The target is glucosamine 6-phosphate N-acetyltransferase from an arthropod.

Target sequence: MKSCPGHYYVTVIEDTDKGEIIGSATLACELKFIRGCAKRGRLEDVVVNNEYRGKQLGKLIVSTITLLAKQVGCYKIGLDCKDEMKPFYSSIGYGSEQGNDNTMIIRF

Starting antibody Fv, numbered sequentially along each chain: VH: EVQLVQSGAEVKKPGDSLKISCKGSGYTSLFNRDGWVRQKPGKGLEWMGIIYPFIDITRYSPSSLGQVSISVDKSISTAYLQWSSLKASDTAMYYCARIEDPPDTGYVRFPFKYWGQGTLVTVSS VL: QSVLTQPPSVSAAPGQKVTISCSGSNSKFAKLPVSWYQQLPETAPKLLIYENNKRPSGIPDRFSGSKSGTSATLGITGLQTGDEADYYCGTHDYNTAYTVFGTGTKVTVL

Predicted structure:
Amino acid sequence: MKSCPGHYYVTVIEDTDKGEIIGSATLACELKFIRGCAKRGRLEDVVVNNEYRGKQLGKLIVSTITLLAKQVGCYKIGLDCKDEMKPFYSSIGYGSEQGNDNTMIIRF
Amino acid sequence: EVQLVQSGAEVKKPGDSLKISCKGSGYTSLFNRDGWVRQKPGKGLEWMGIIYPFIDITRYSPSSLGQVSISVDKSISTAYLQWSSLKASDTAMYYCARIEDPPDTGYVRFPFKYWGQGTLVTVSS
Amino acid sequence: QSVLTQPPSVSAAPGQKVTISCSGSNSKFAKLPVSWYQQLPETAPKLLIYENNKRPSGIPDRFSGSKSGTSATLGITGLQTGDEADYYCGTHDYNTAYTVFGTGTKVTVL
Repeated sequence: MKSCPGHYYVTVIEDTDKGEIIGSATLACELKFIRGCAKRGRLEDVVVNNEYRGKQLGKLIVSTITLLAKQVGCYKIGLDCKDEMKPFYSSIGYGSEQGNDNTMIIRF
Repeated sequence: EVQLVQSGAEVKKPGDSLKISCKGSGYTSLFNRDGWVRQKPGKGLEWMGIIYPFIDITRYSPSSLGQVSISVDKSISTAYLQWSSLKASDTAMYYCARIEDPPDTGYVRFPFKYWGQGTLVTVSS
Repeated sequence: QSVLTQPPSVSAAPGQKVTISCSGSNSKFAKLPVSWYQQLPETAPKLLIYENNKRPSGIPDRFSGSKSGTSATLGITGLQTGDEADYYCGTHDYNTAYTVFGTGTKVTVL
């Protein structure tokens, strides 16, 4: 049996003068057997260098990876965030799904 | 100076199609969001929807979903509001409005800072 | 959906103060930012206040905003004949991505 691990797309922003990575985010894609093997995306691990905050880097990274998810055929993209970050993600176009916006966990 | 200039007034009949426009000029951020707001005669402001042009995602109010289409042509900085079949109840003033992020700070929390002059749409038999 | 209720009208003499309330029926309103818009007769709306109490450049400080719980207030001091207009509150629900405007308040200068 050949495994097909999830597709991961890492987007980075580099300061080309210094050769340093100043921001990154990951798109994790799952294949779902909904007619035609549709993809479901997750936005993970958004990181922006604190010295570069206020230059819209977070918005650029998240928006770019959101567009990437759309272009690679994801039927949706989701994320988890702290309540204080809701206005930020909402400014990009994220929102809750009615009836499907609960998170349930078991800690071990 | 951001300016939003809307297309001219329209007089239509029930069943007609219509596409009205809102052209932006001046400073424009990649992350601008353009909304449409209607005001029926003698009534208040009613939000219809908003578009996020960078990712091409549109959000509609419940009353507008399935009734109109919001789109943008980024190459000419123009947003559109479109009906396939007008009703007499669509008679209203239609404003476009923009949320524009400051170029140096990230985002603002959804104030419509810039407004077009309005497009009067009259639908009568 | 959410309803933002405003008084239909308020009035005062020139130089006086008026206040306009904006009340949300949804408990989420307490955590949402409120903006205020002025619509002069036969003109497009104009932003007066954003994020509850911040003024854009060019808005005089006689316009003020505040918010407590599920209620927000616009204050206008030093009332002038040019302030006669309709005033709307507005908010954005970060979960649904909907924007909602209030029912509107007509300010009359006596």

The structures and binding effects described here all come from prediction, not from measurement.

## Variant 1: VH 106 and VL 97

This variant combines G to D at position 106 of VH with A to V at position 97 of VL, and is predicted to bind more tightly. In CDR-H3, G106 only grazes target K59, whereas D106 hydrogen-bonds to the backbone of target G54 and Q56. A carboxylate suits such a loop because it can accept bonds from exposed amides. In CDR-L3, V97 reaches target S90, where alanine has no steady contact, and VH V108 also settles against target S91. Either change could be responsible, and both pass into the parent, the design on which the next changes are made.

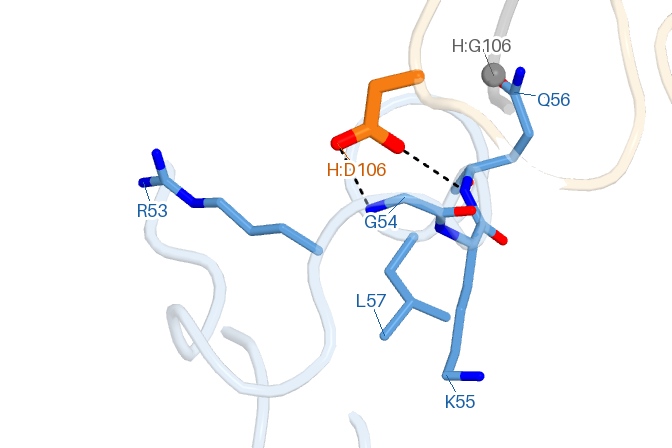
G to D at VH 106 beside target R53 to L57, with the old side chain gray, the new one orange and the target blue. Only one of the repeated predictions is pictured each time, with dashes for its possible hydrogen bonds; the text goes by what most predictions agree on, which may be fewer bonds.

## Variant 2: VH 102 and 106

With P to F at position 102 and D to F at position 106, both in VH, the predicted effect is negative. Residue 102 keeps its backbone hydrogen bond to target Q56. F106 lies against target R53 and M85 but cannot make aspartate's hydrogen bonds, and neighboring VH T105 loses its backbone bond to target G54. The new packing may be poor compensation, although removing proline could also loosen the loop.

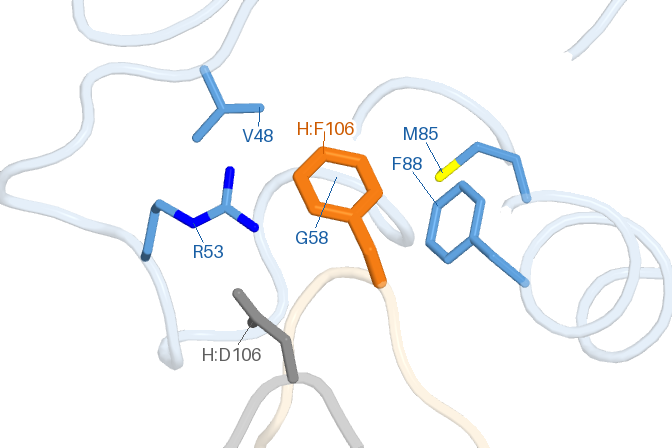
D to F at VH 106 near target R53, M85 and F88, with the old binder overlaid on the new pose.

## Variant 3: VH 31 and 106

Changing F to Y at position 31 and D to T at position 106 in VH is expected to hurt. In CDR-H1, Y31 still rests on target Q56 and K59, but trades packing against L60 for a hydrogen bond to its backbone. T106 bonds to target R53 instead of G54 and Q56, and VH T105 again lets go of G54. This suggests that the location of a hydrogen bond matters, though the change at 31 may share the blame.

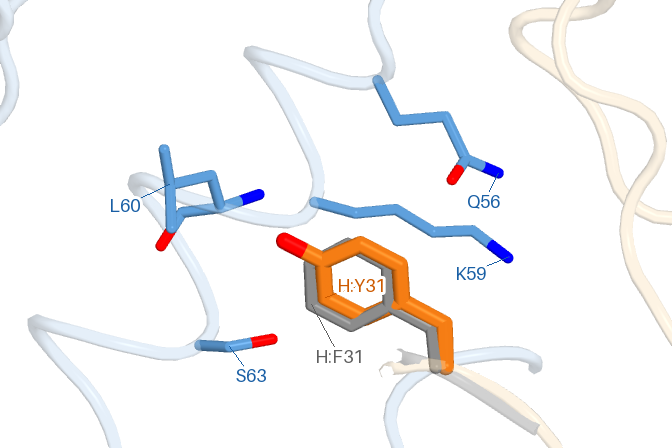
F to Y at VH 31, with target Q56, K59, L60 and S63.

## Variant 4: VH 33

The single change R to H at position 33 of VH is expected to give a weaker binder. Locally it looks attractive: arginine's positive charge sits near target K59, while histidine relieves that and hydrogen-bonds to the backbone of target S91. VH D56 also gains a salt bridge with target K70. However, VH T105 and D106 both lose their hold on target G54, which may outweigh these gains.

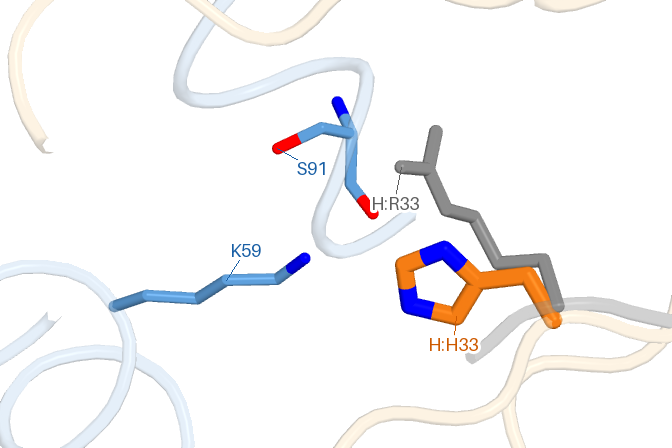
R to H at VH 33, with target K59 and S91.

## Variant 5: VL 94

For Y to F at position 94 of VL, predicted binding is essentially unchanged. Both rings lie against target K86, P87 and S90, and the backbone bond to S90 survives. The hydroxyl appears dispensable, and the parent stays as it is.

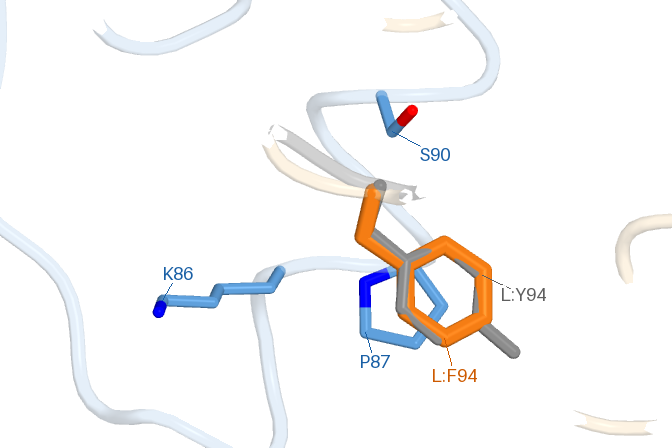
Y to F at VL 94, with target K86, P87 and S90.

## Variant 6: VH 107

Changing Y to E at position 107 of VH is expected to help. In the parent, this tyrosine has no steady target contact, and glutamate only brushes target K59. VH R33 is no longer close to that lysine, while VH Y52 loses a hydrogen bond to target S90. A better charge balance around K59 is a plausible explanation, although no new salt bridge appears. E107 joins the parent.

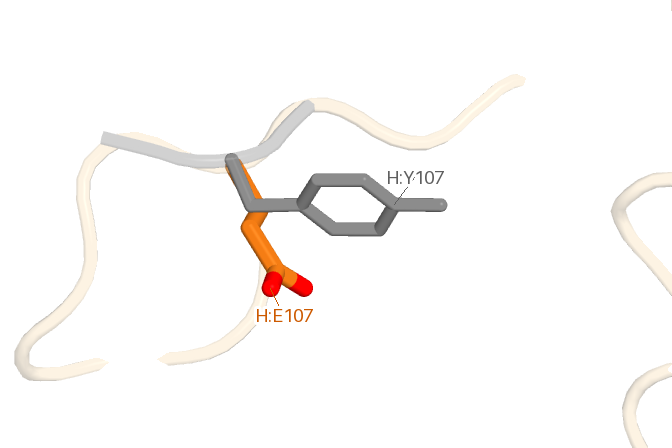
Y to E at VH 107, with no target residue close enough to draw.

## Variant 7: VL 92

With H to F at position 92 of VL, the predicted effect is neutral. Phenylalanine cannot reproduce histidine's hydrogen bond to target S90. That serine also loses contacts from VH F110 and VL Y94, but regains its bond with VH Y52, so the rearrangement may roughly balance out. The parent keeps histidine.

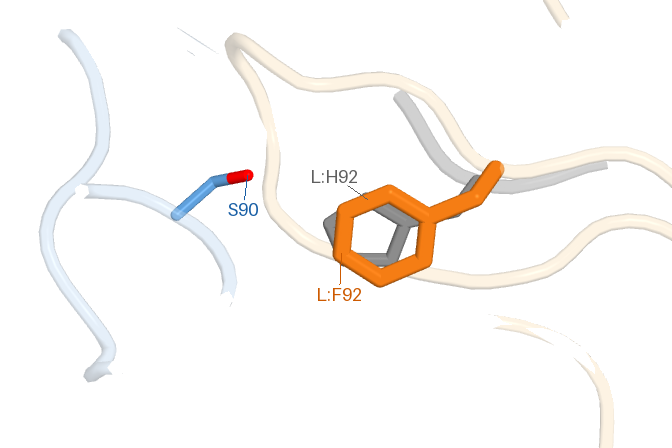
H to F at VL 92, with target S90.

## Variant 8: VH 31, 55 and 56, and VL 94

Here VH carries F to R at position 31, I to Y at position 55 and D to F at position 56, while VL carries Y to H at position 94. The variant is predicted to bind more weakly.

R31 retains only target Q56, giving up K59 and L60, although VH L30 now covers them. In CDR-H2, Y55 adds packing with target L67 and a bond to the backbone of I92, but F56 forfeits both the salt bridge and the backbone bond to target K70. VL H94 sits much as tyrosine does. Adding a positive charge and removing a negative one probably suits this lysine-bearing helix poorly, but no change is tested alone.

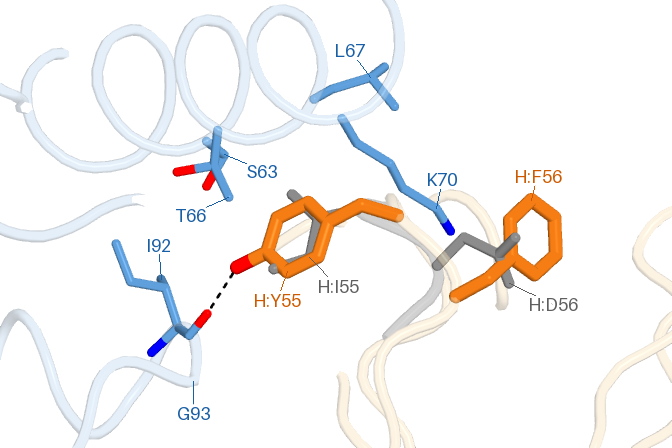
I to Y at VH 55 and D to F at VH 56, with target S63, T66, L67, K70, I92 and G93.

## Variant 9: VH 105, 106 and 108, and VL 94

In VH, the changes are T to G at position 105, D to S at position 106 and V to D at position 108, alongside Y to H at position 94 of VL. The predicted effect is strongly negative.

G105 and S106 lose the hydrogen bonds to the backbone of target G54, K55 and Q56. D108 abandons valine's packing against target P87 and S91, and VL H94 still packs but lacks the backbone bond to S90. CDR-H3 thus loses polar and nonpolar support together, a likely reason for the large drop.

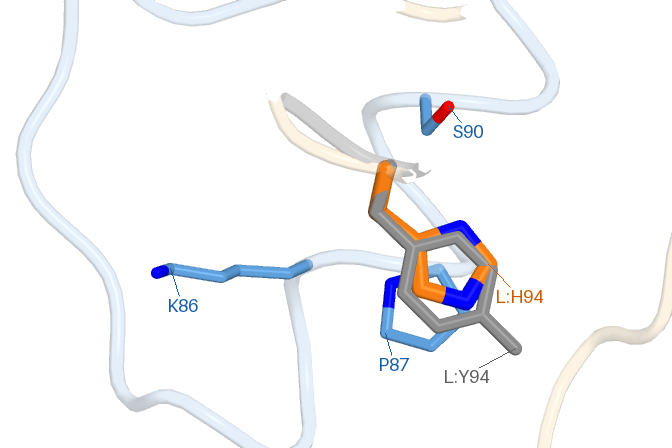
Y to H at VL 94, with target K86, P87 and S90.

## Variant 10: VH 113 and VL 56

Pairing K to Q at position 113 of VH with P to A at position 56 of VL leaves predicted binding about the same. Neither position, in CDR-H3 and CDR-L2 respectively, touches the target steadily before or after. The parent is retained.

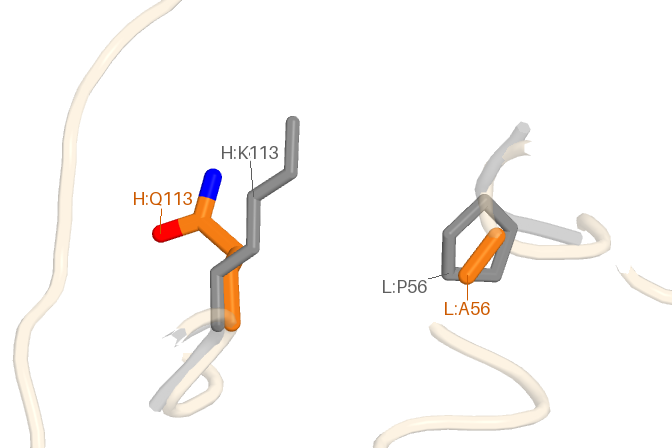
K to Q at VH 113 and P to A at VL 56, with no target residue near enough to show.

## Variant 11: VH 105

T to S at position 105 of VH is expected neither to help nor to hurt, and is not kept. The bond to target G54 runs from backbone to backbone and persists, so threonine's methyl group seems unnecessary.

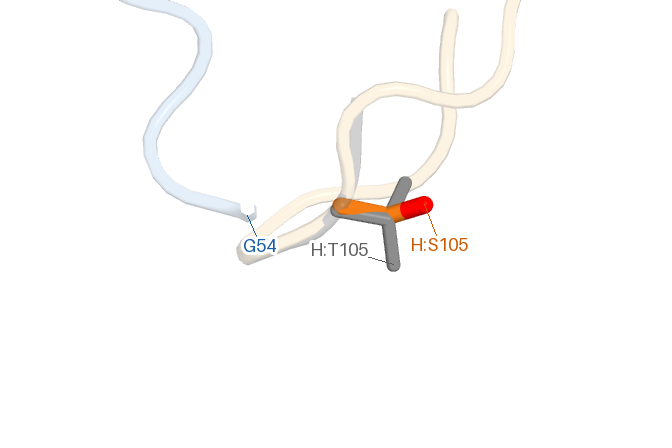
T to S at VH 105, with target G54.

## Variant 12: VH 55 and 111, and VL 56 and 98

VH receives I to T at position 55 and P to E at position 111, and VL receives P to A at position 56 and Y to R at position 98. The result is expected to be a stronger binder.

Only VH 55 touches the target. The smaller threonine keeps the packing against target S63 and T66 and the backbone bond to K70, but no longer reaches I92. VH Y52 regains contacts with target S90 and S91, while VH D56 loses its backbone bond to K70. These shifts do not clearly explain the gain. All four changes enter the parent.

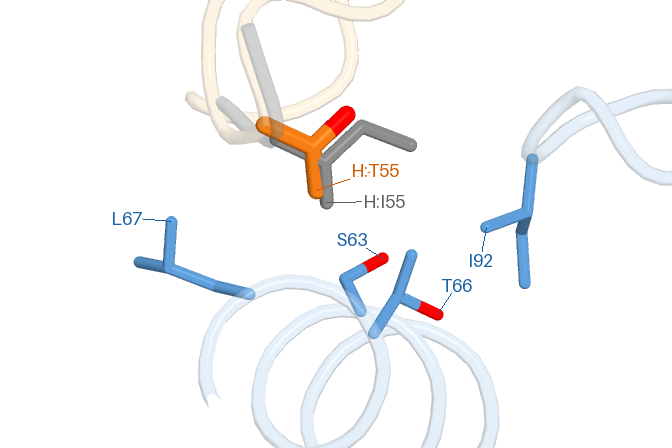
I to T at VH 55, with target S63, T66, L67 and I92.

## Variant 13: VH 104

Predicted binding holds steady with D to Q at position 104 of VH. Either side chain merely skims target G54, so this charge seems to matter little. VH I57 gains contact with target K70, but the parent is unchanged.

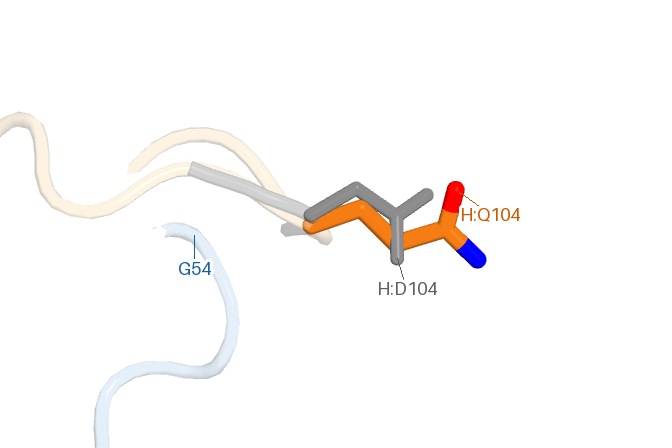
D to Q at VH 104, with target G54.

## Variant 14: VH 59 and 101

A variant with R to D at position 59 and D to R at position 101 of VH is predicted to bind much more weakly. D59 loses arginine's hydrogen bond to the backbone of target G93. R101 rests against target Q56, and aspartate's salt bridge with target K59 is gone. VH R33 again lies near that lysine, while VH Y52 and P102 lose hydrogen bonds. Reversing the charge beside target K59 is a likely cause, though the changes are not separated.

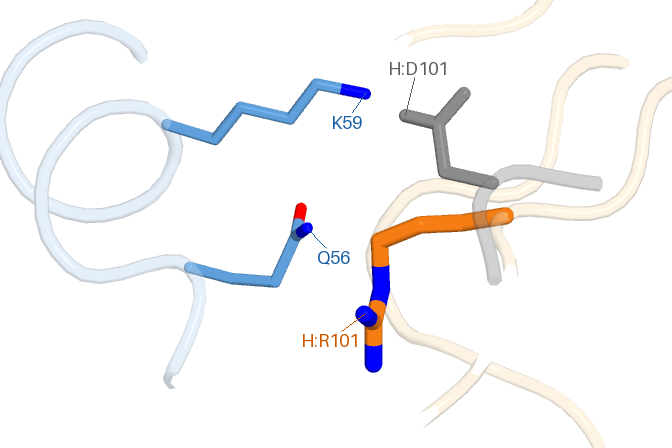
D to R at VH 101, with target Q56 and K59.

## Variant 15: VH 33, 59, 102 and 106

The VH changes are R to I at position 33, R to F at position 59, P to V at position 102 and D to N at position 106. Together they are expected to hurt considerably.

I33 packs against target S91, F59 replaces the hydrogen bond to target G93 with packing, and V102 keeps the backbone bond to Q56. N106, despite resembling aspartate in shape, loses the bonds to target G54 through Q56. VH E107 and V108 and VL H92 lose contacts too. The charge at 106 may be important, but the other changes cloud that inference.

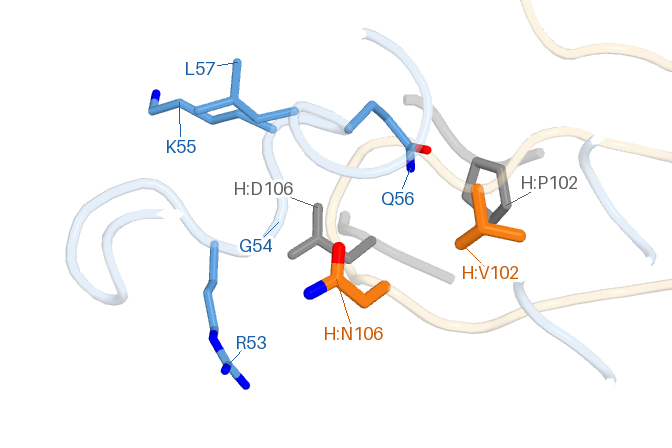
D to N at VH 106 and P to V at VH 102, with target R53 to L57.

## Variant 16: VH 59 and VL 95

With R to L at position 59 of VH and N to D at position 95 of VL, there is no clear predicted effect. L59 gives up the bond to target G93. D95 turns a hydrogen bond with target K86 into a salt bridge and keeps its bonds to S96. The effects may cancel, or both may be small. Neither change is kept.

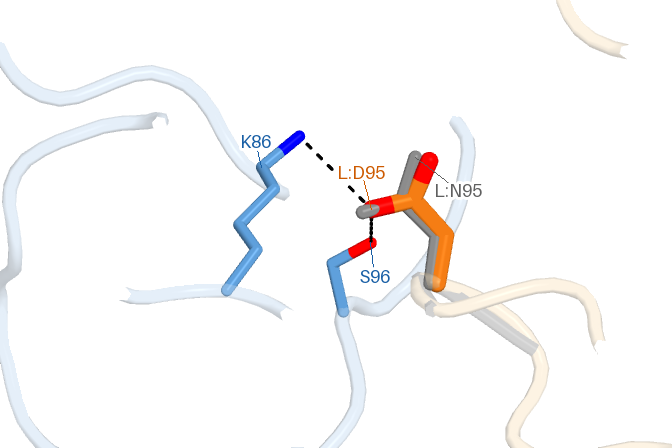
N to D at VL 95, with target K86 and S96.

## The resulting design

The best design is variant 12, which also inherits the changes of variants 1 and 6. Its interface is modelled with confidence, and it is predicted to bind far more tightly than the starting antibody.

Final sequence: VH: EVQLVQSGAEVKKPGDSLKISCKGSGYTSLFNRDGWVRQKPGKGLEWMGIIYPFTDITRYSPSSLGQVSISVDKSISTAYLQWSSLKASDTAMYYCARIEDPPDTDEVRFEFKYWGQGTLVTVSS VL: QSVLTQPPSVSAAPGQKVTISCSGSNSKFAKLPVSWYQQLPETAPKLLIYENNKRASGIPDRFSGSKSGTSATLGITGLQTGDEADYYCGTHDYNTVRTVFGTGTKVTVL

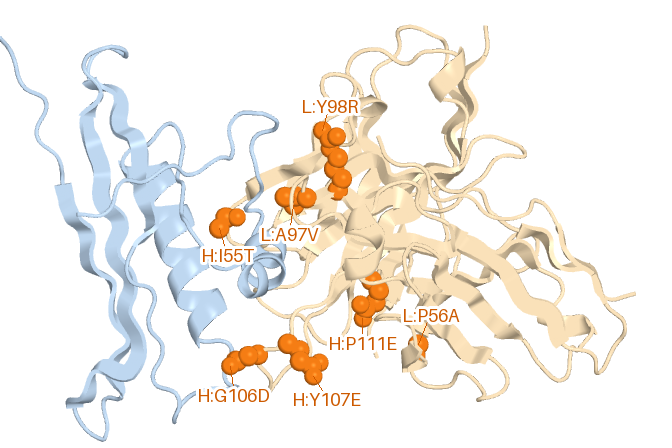
The final complex, with the target pale blue, the binder pale orange and side chains that differ from the start as orange spheres.

## What the predictions favor

Around target G54 to K59, the predictions favor an acidic CDR-H3. VH D106 binds the loop backbone, D101 pairs with K59, and E107 is preferred to tyrosine. VH 105 contributes through its backbone and accepts threonine or serine.

Along the target helices, they favor nonpolar and aromatic packing: VH F31 against Q56, K59 and L60, VH V108 and F110 against P87 and S91, and tyrosine or phenylalanine at VL 94 against K86, P87 and S90. VH T55 suffices beside S63 and T66, while VH Y52 and VL N95 supply hydrogen bonds to S90 and S96 respectively.

Avoid adding positive charge near target K59, putting a charge at VH 108 or disturbing the hold on target G54. The first two warnings rest on combined changes, as does the case for D106, but every variant that replaces that aspartate is predicted to bind more weakly.